A binder for this site on Immunity protein 42, from the Bacteroidota/Chlorobiota group, had to cover exposed aromatic and aliphatic side chains while accommodating a run of acidic residues nearby. Most of that surface was made of loops, with a few strand residues among them.

The target sequence: MGLENEVFIGDKNTFAIRYVPGFSYKDSGHYYAYCHLVLGGQIIGDEDESCFLSTWKGTLERLKDKFKHDFSSFSHPEFRNKNNEELFELIWKANQLEEDFKPEFSHLPILDNKVWAACHLSIDETTDAYQITMTNDNGAIKFLWSGWREPCPADKIDKLFSVTVDRDFIVATLEECLERIENEYLNYPKV

The starting design, a 65-residue minibinder: SYYELLLRQAKKVTAKGTLNEFKAKFKMIYFFIDVFKKQGTLTEEDKEYIKRINELHDEYIARNA

Structure prediction before any mutation:
Amino acid sequence: MGLENEVFIGDKNTFAIRYVPGFSYKDSGHYYAYCHLVLGGQIIGDEDESCFLSTWKGTLERLKDKFKHDFSSFSHPEFRNKNNEELFELIWKANQLEEDFKPEFSHLPILDNKVWAACHLSIDETTDAYQITMTNDNGAIKFLWSGWREPCPADKIDKLFSVTVDRDFIVATLEECLERIENEYLNYPKV
Amino acid sequence: SYYELLLRQAKKVTAKGTLNEFKAKFKMIYFFIDVFKKQGTLTEEDKEYIKRINELHDEYIARNA
Repeated sequence: MGLENEVFIGDKNTFAIRYVPGFSYKDSGHYYAYCHLVLGGQIIGDEDESCFLSTWKGTLERLKDKFKHDFSSFSHPEFRNKNNEELFELIWKANQLEEDFKPEFSHLPILDNKVWAACHLSIDETTDAYQITMTNDNGAIKFLWSGWREPCPADKIDKLFSVTVDRDFIVATLEECLERIENEYLNYPKV
Repeated sequence: SYYELLLRQAKKVTAKGTLNEFKAKFKMIYFFIDVFKKQGTLTEEDKEYIKRINELHDEYIARNA
């Protein structure tokens, strides 16, 4: 359901941040915003729930800095010549702690934790129901994502989706989102 | 509609929330109902959303005393 002052910063068909300032608020010294990642036209998380603003901002700031200053972290020789399913399996399923490793993935290489940590996307509680990866795709970022439980819609659970987004567009989108929140959060009503 | 979103939040917290989650969510819900009433005239649909929110609140209180 669209809200009258709902905003999509970026491009909702590829990469955007959904922001609804009309429902943002302050309670007990904490700031809450209605902010959600949007990938390939899908709102990630429960669009009816607020997020804890400090965690959300902090993660987006670190992600922006990584795209600006550490883009090589999204690359690895083992990503070459893999289709989307193989790449997602490599990063998300095969590269867990060794005692949790399953035999069906024994043919896939074990990557350095730095590569895995760089290539998975977790912002806050809004992304908990999703497995999201980011890899360098010829200078752009390929997002792969799959929801595994509610609030992911039932018809999309366990399906793999993909969108490739220009690096500079992602950075600009994150900068605009962070700037808008920074200019507005002091005006959030106290509940 | 803002009231429809508030109703969806009320439904979720009364169905699955702890007492503390219920209290916090309904504090926010009633705060925003008051804010939105001051900004414009309620439609008949908005009145129905508010009526249902009140029912959910009262039902939760009655069963979770």

The binder met the site mainly with its first two helices. All structures and effects described here were computed, and none was confirmed by experiment. Each trial was compared with the parent sequence, meaning the best design up to that point.

The first trial made two replacements in helix 1, L5R and R8A. The binder's Leu5 had rested against the target's Leu3 and Phe23, while Arg8 had touched Met1 and formed a salt bridge with Asp48. Predicted affinity fell, and the variant could not be placed reliably on the target. Putting a charge on a hydrophobic patch and deleting a salt bridge were both plausible causes.

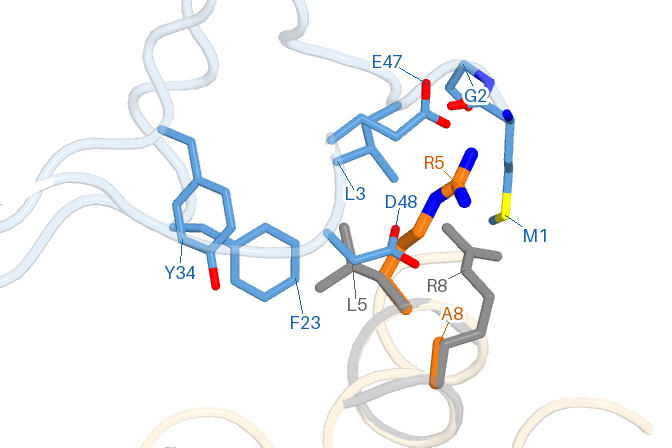
L5R and R8A laid onto the parent's pose, with old side chains in gray, new ones in orange and target residues, including Leu3, Phe23 and Asp48, in blue. Throughout, dashed lines are the polar contacts of just the one model drawn; only those that persist from model to model count as bonds in the text.

Trial 2 combined R8K with Q9H, changing two binder residues that met the target's Asp48: Arg8 through its salt bridge and Gln9 through a hydrogen bond to the backbone. The modelled interaction got weaker, with no dependable binding geometry. Lysine kept the charge but has less reach and fewer hydrogen bond donors than arginine, though the histidine could equally have been responsible.

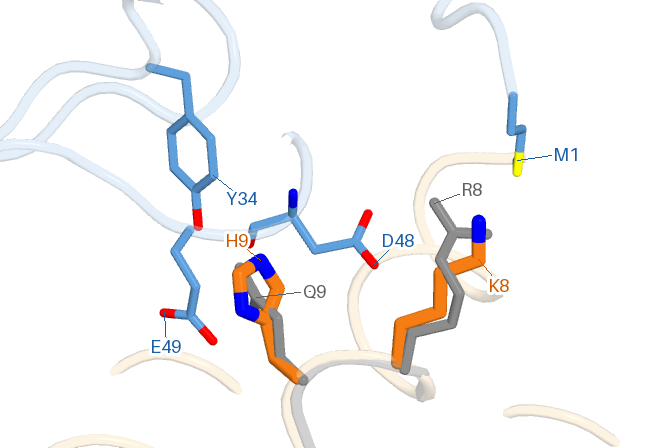
R8K and Q9H laid onto the parent's pose, near the target's Met1, Tyr34 and Asp48.

Next came Y2F and K27I. The binder's Tyr2 had touched the target's Leu3, and Lys27 in helix 2 had paired with Asp27 while lying against Val191. Together the replacements were expected to hurt, and the binder's position became uncertain. Losing the salt bridge seemed a larger chemical change than losing a hydroxyl, but neither was tested alone.

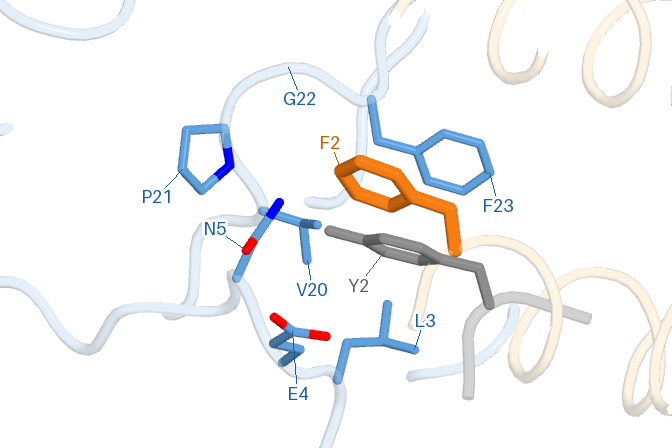
Y2F beside the target's Leu3, Val20 and Phe23.

In trial 4, E4D and F31V shortened two binder side chains. Glu4 had contacted the target's Met1, and Phe31 had lain across Pro189, Lys190 and Val191. This variant was expected to be a weaker binder and had no well-defined pose. Valine may have been too small to cover what the ring had covered.

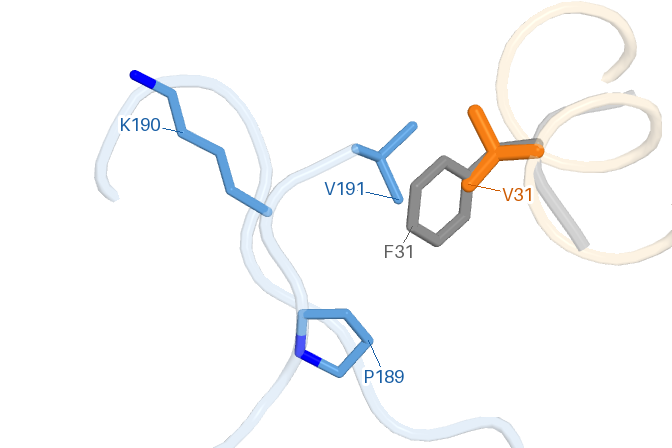
F31V laid onto the parent's pose, by the target's Pro189, Lys190 and Val191.

Trial 5 paired R8E with F32H. The binder's Arg8 had met Met1 and Asp48, and its Phe32 had nestled against the target's Phe23 and Tyr25. Predicted affinity dropped, leaving no trustworthy contacts to inspect. Glutamate probably repelled Asp48, and the more polar histidine may have suited the two aromatic rings less well.

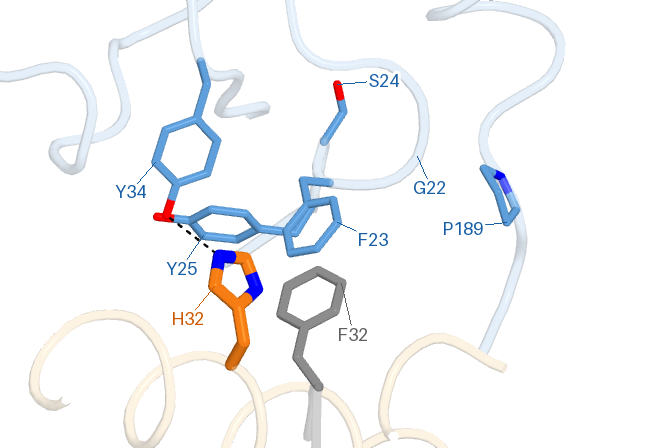
F32H near the target's Phe23, Tyr25 and Tyr34.

L5Q and Q9E followed, altering the binder leucine that sat on the target's Leu3 and Phe23 and the glutamine that bonded to the Asp48 backbone. The modelled interaction weakened, and no convincing arrangement emerged. A polar amide on the hydrophobic patch could have been costly, as could another negative charge beside the acidic loop.

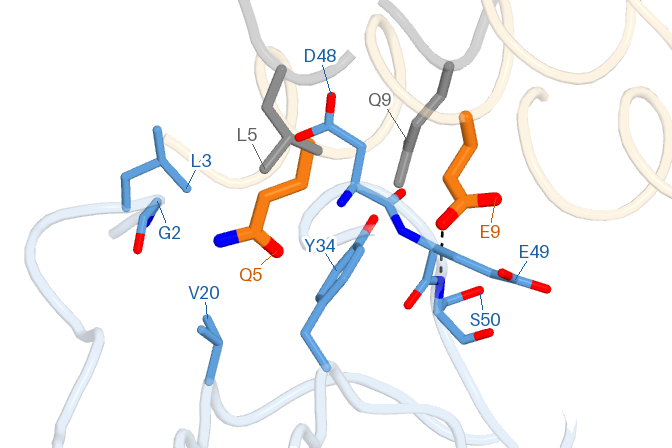
L5Q and Q9E with the target's Leu3, Tyr34, Asp48 and Glu49.

Trial 7 made a single replacement in helix 2, M28V, where the binder's methionine had leaned on the target's Tyr25. The result was expected to be a stronger binder and became the parent sequence. Val28 kept the Tyr25 contact, while the binder's Tyr2 shifted from Leu3 to Asn5. A compact, branched side chain may have fitted against the ring with less flexibility to give up than methionine.

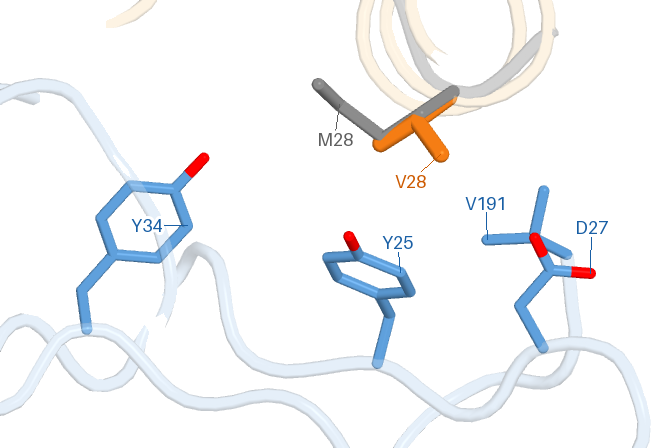
M28V beside the target's Tyr25, Asp27 and Val191.

V28A, in trial 8, trimmed that same side chain on the target's Tyr25 to one methyl group. Predicted affinity went down, and the complex was no longer modelled with confidence. Alanine was probably too short to pack against the ring, suggesting that this position needed some hydrophobic bulk. Valine stayed.

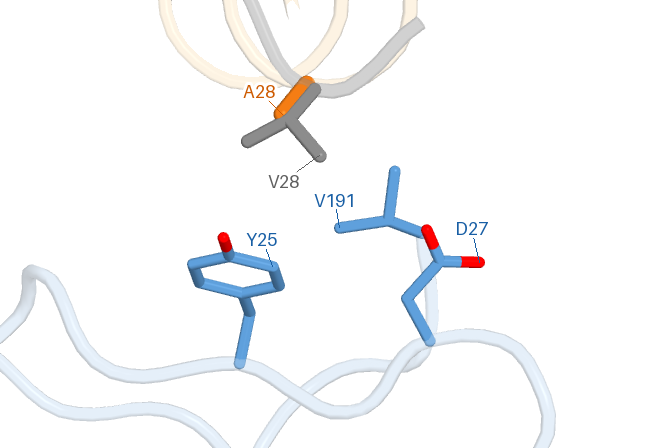
V28A beside the target's Tyr25, Asp27 and Val191.

Trial 9 introduced F36K and E45D. The binder's Phe36 had touched the target's Phe23, whereas Glu45, in helix 3, had no lasting contact with the target. The pair was expected to help, and both entered the parent sequence. Neither new residue engaged the target consistently, and Tyr2 lost its contact with Asn5. The contacts did not explain the gain, although they suggested that the ring at position 36 was dispensable.

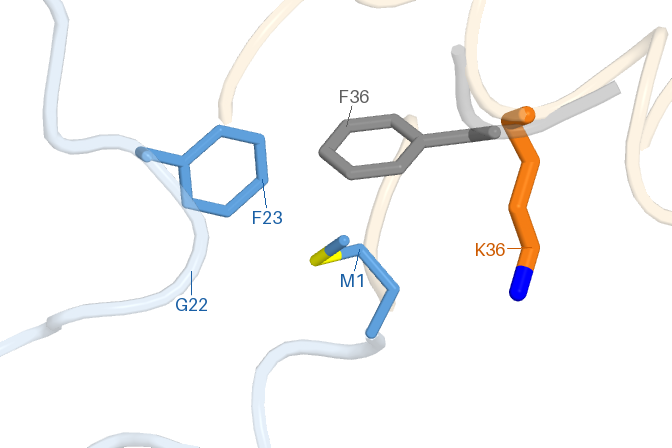
F36K near the target's Gly22 and Phe23.

In trial 10, K27R and V28S changed neighbors in helix 2, which had met the target's Asp27 and Val191, and its Tyr25, respectively. The modelled interaction got much weaker, with no reliable pose. Arginine preserved the charge, so suspicion fell on the small, polar serine, in line with the alanine result. A contribution from Arg27 could not be excluded.

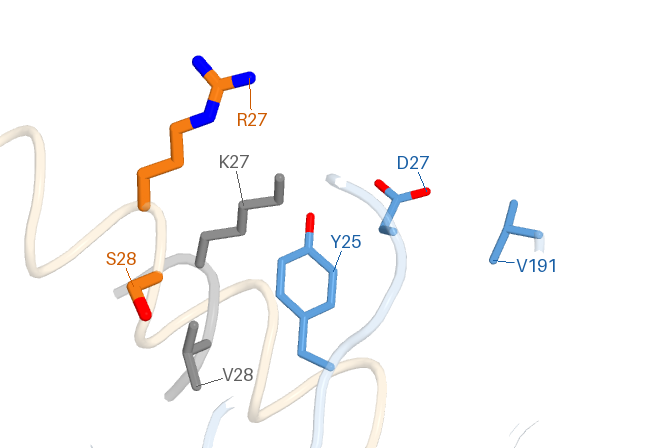
K27R and V28S with the target's Tyr25, Asp27 and Val191.

Trial 11 brought S1G and K12R. The binder's Ser1 had made no persistent target contact, while Lys12 had formed salt bridges with Asp46 and Asp48 and also packed against the latter. Predicted affinity fell sharply. Arg12 retained both salt bridges but not the packing, and the binder's Gln9 lost its bond to the Asp48 backbone. The bulkier charged group may have disturbed the fit along this loop, though the glycine's part remained unknown.

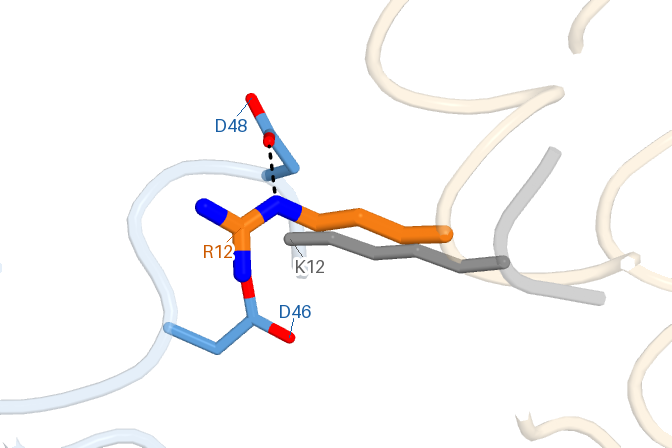
K12R facing the target's Asp46 and Asp48.

Q9I and V35Q made up trial 12. In the parent sequence, Gln9 had hydrogen bonded to the target's Tyr34 and the Asp48 backbone, and Val35 had no steady partner on the target. The modelled interaction got stronger, and both replacements were carried forward. Ile9 packed against Tyr34 and Asp48, while Gln35 stayed clear of the target.

The start of the binder also gained contacts: its Ser1 backbone bonded to the target's Glu4, its own Glu4 touched Leu3, and Arg8 bonded to the Met1 backbone. Hydrophobic packing at position 9 may have seated helix 1 better than polar side chains did, but Gln35 could have shared the credit.

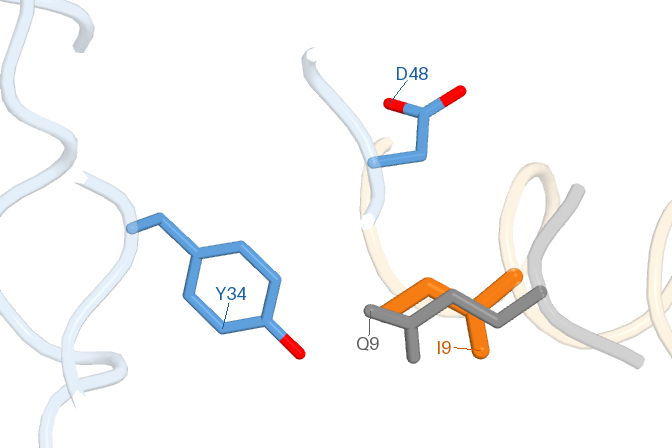
Q9I beside the target's Tyr34 and Asp48.

Trial 13 tested L5I with F31Y. By now the binder's Leu5 touched the target's Leu3, Phe23, Tyr34 and Asp48, and Phe31 still spanned Pro189 to Val191. The variant was expected to be a far weaker binder. Ile5 reached only Phe23, and Tyr31 lost Lys190. Although Phe32 picked up Pro189, the contacts that Ser1, Glu4 and Arg8 had just gained disappeared. Branching closer to the backbone may have spoiled leucine's fit, with the tyrosine hydroxyl another possible cause.

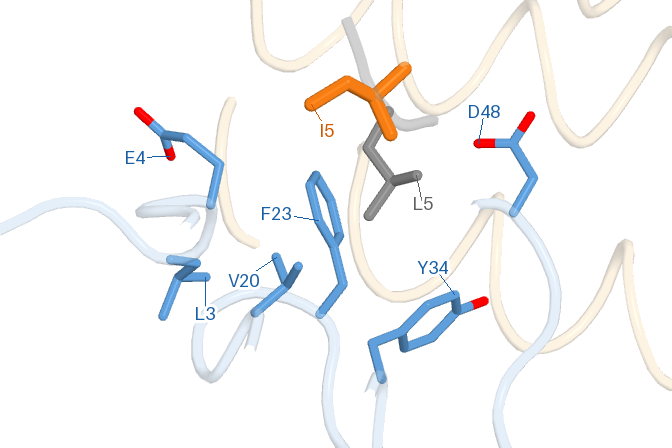
L5I among the target's Leu3, Phe23, Tyr34 and Asp48.

Trial 14 made R8E on its own. The binder's Arg8 had formed salt bridges with the target's Glu47 and Asp48, bonded to the Met1 backbone and packed against Leu3, all while lying near the like-charged Arg18. Predicted affinity dropped steeply, and no credible pose remained. The two carboxylates apparently mattered more than Arg18, so reversing the charge probably turned attraction into repulsion.

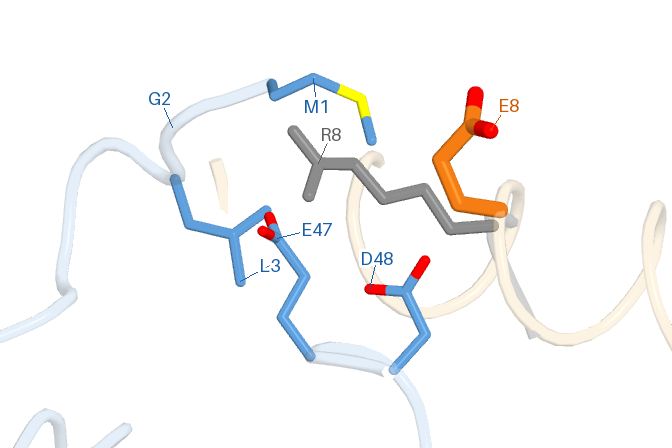
R8E laid onto the parent's pose, near the target's Met1, Leu3, Glu47 and Asp48.

In trial 15, E4Q was combined with F22A. The binder's Glu4 had rested on the target's Leu3, and Phe22 in helix 2 had no regular target contact. These replacements were expected to hurt. Gln4 kept Leu3 and even added a hydrogen bond to the backbone of the target's Glu4, so the contacts offered no explanation. Removing Phe22 might have loosened the binder's own fold.

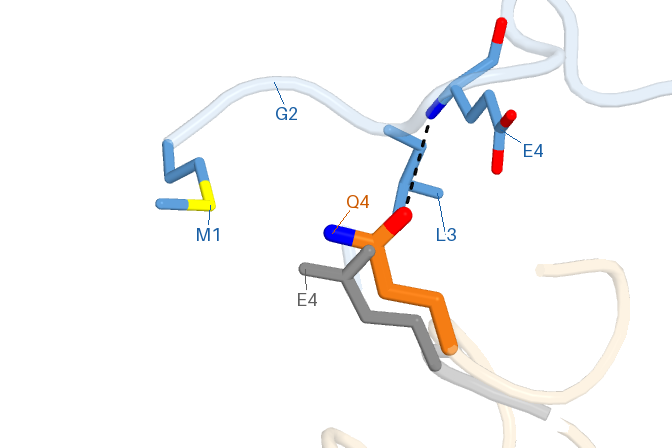
E4Q beside the target's Met1, Leu3 and Glu4.

Trial 16 paired E4Q, at the same contact with the target's Leu3, with T41P, in a binder loop that did not engage the target. The modelled interaction became weaker. Gln4 still touched Leu3, Pro41 made no steady contact, and the binder's Leu5 gained Val20, none of which accounted for the decline. Glutamine was common to both of these trials, but was never isolated.

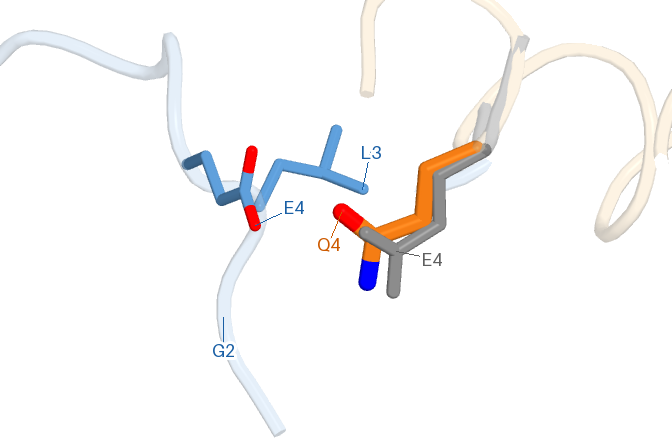
E4Q near the target's Gly2, Leu3 and Glu4.

The best design overall was therefore the one from trial 12, carrying Q9I, M28V, V35Q, F36K and E45D. It had a confidently modelled interface and was expected to be a much stronger binder than the starting design.

Its sequence: SYYELLLRIAKKVTAKGTLNEFKAKFKVIYFFIDQKKKQGTLTEDDKEYIKRINELHDEYIARNA

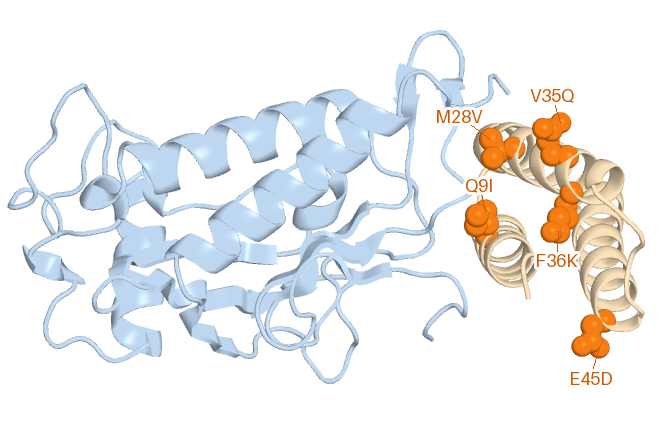
The whole final complex, with the target in pale blue, the binder in pale orange and side chains that differ from the start as orange spheres.

The predictions favored a binder that met the target's acidic loop with positive charge: Arg8 against Glu47 and Asp48, and Lys12 against Asp46 and Asp48. Binder Lys25 and Lys27 added salt bridges to Glu49 and Asp27. The hydrophobic surface was best served by the binder's Leu5 on Leu3 and Phe23, Ile9 on Tyr34, Val28 on Tyr25, Phe31 on Pro189 to Val191, and Phe32 on Phe23 and Tyr25, with Tyr2 and Leu6 also covering Phe23.

The clearest things to avoid, from single replacements, were a negative charge at position 8 and a side chain as small as alanine at 28. Paired replacements argued more tentatively against polar residues at 5, 28 and 32, and against assuming that close relatives, such as lysine and arginine or leucine and isoleucine, were interchangeable at this interface.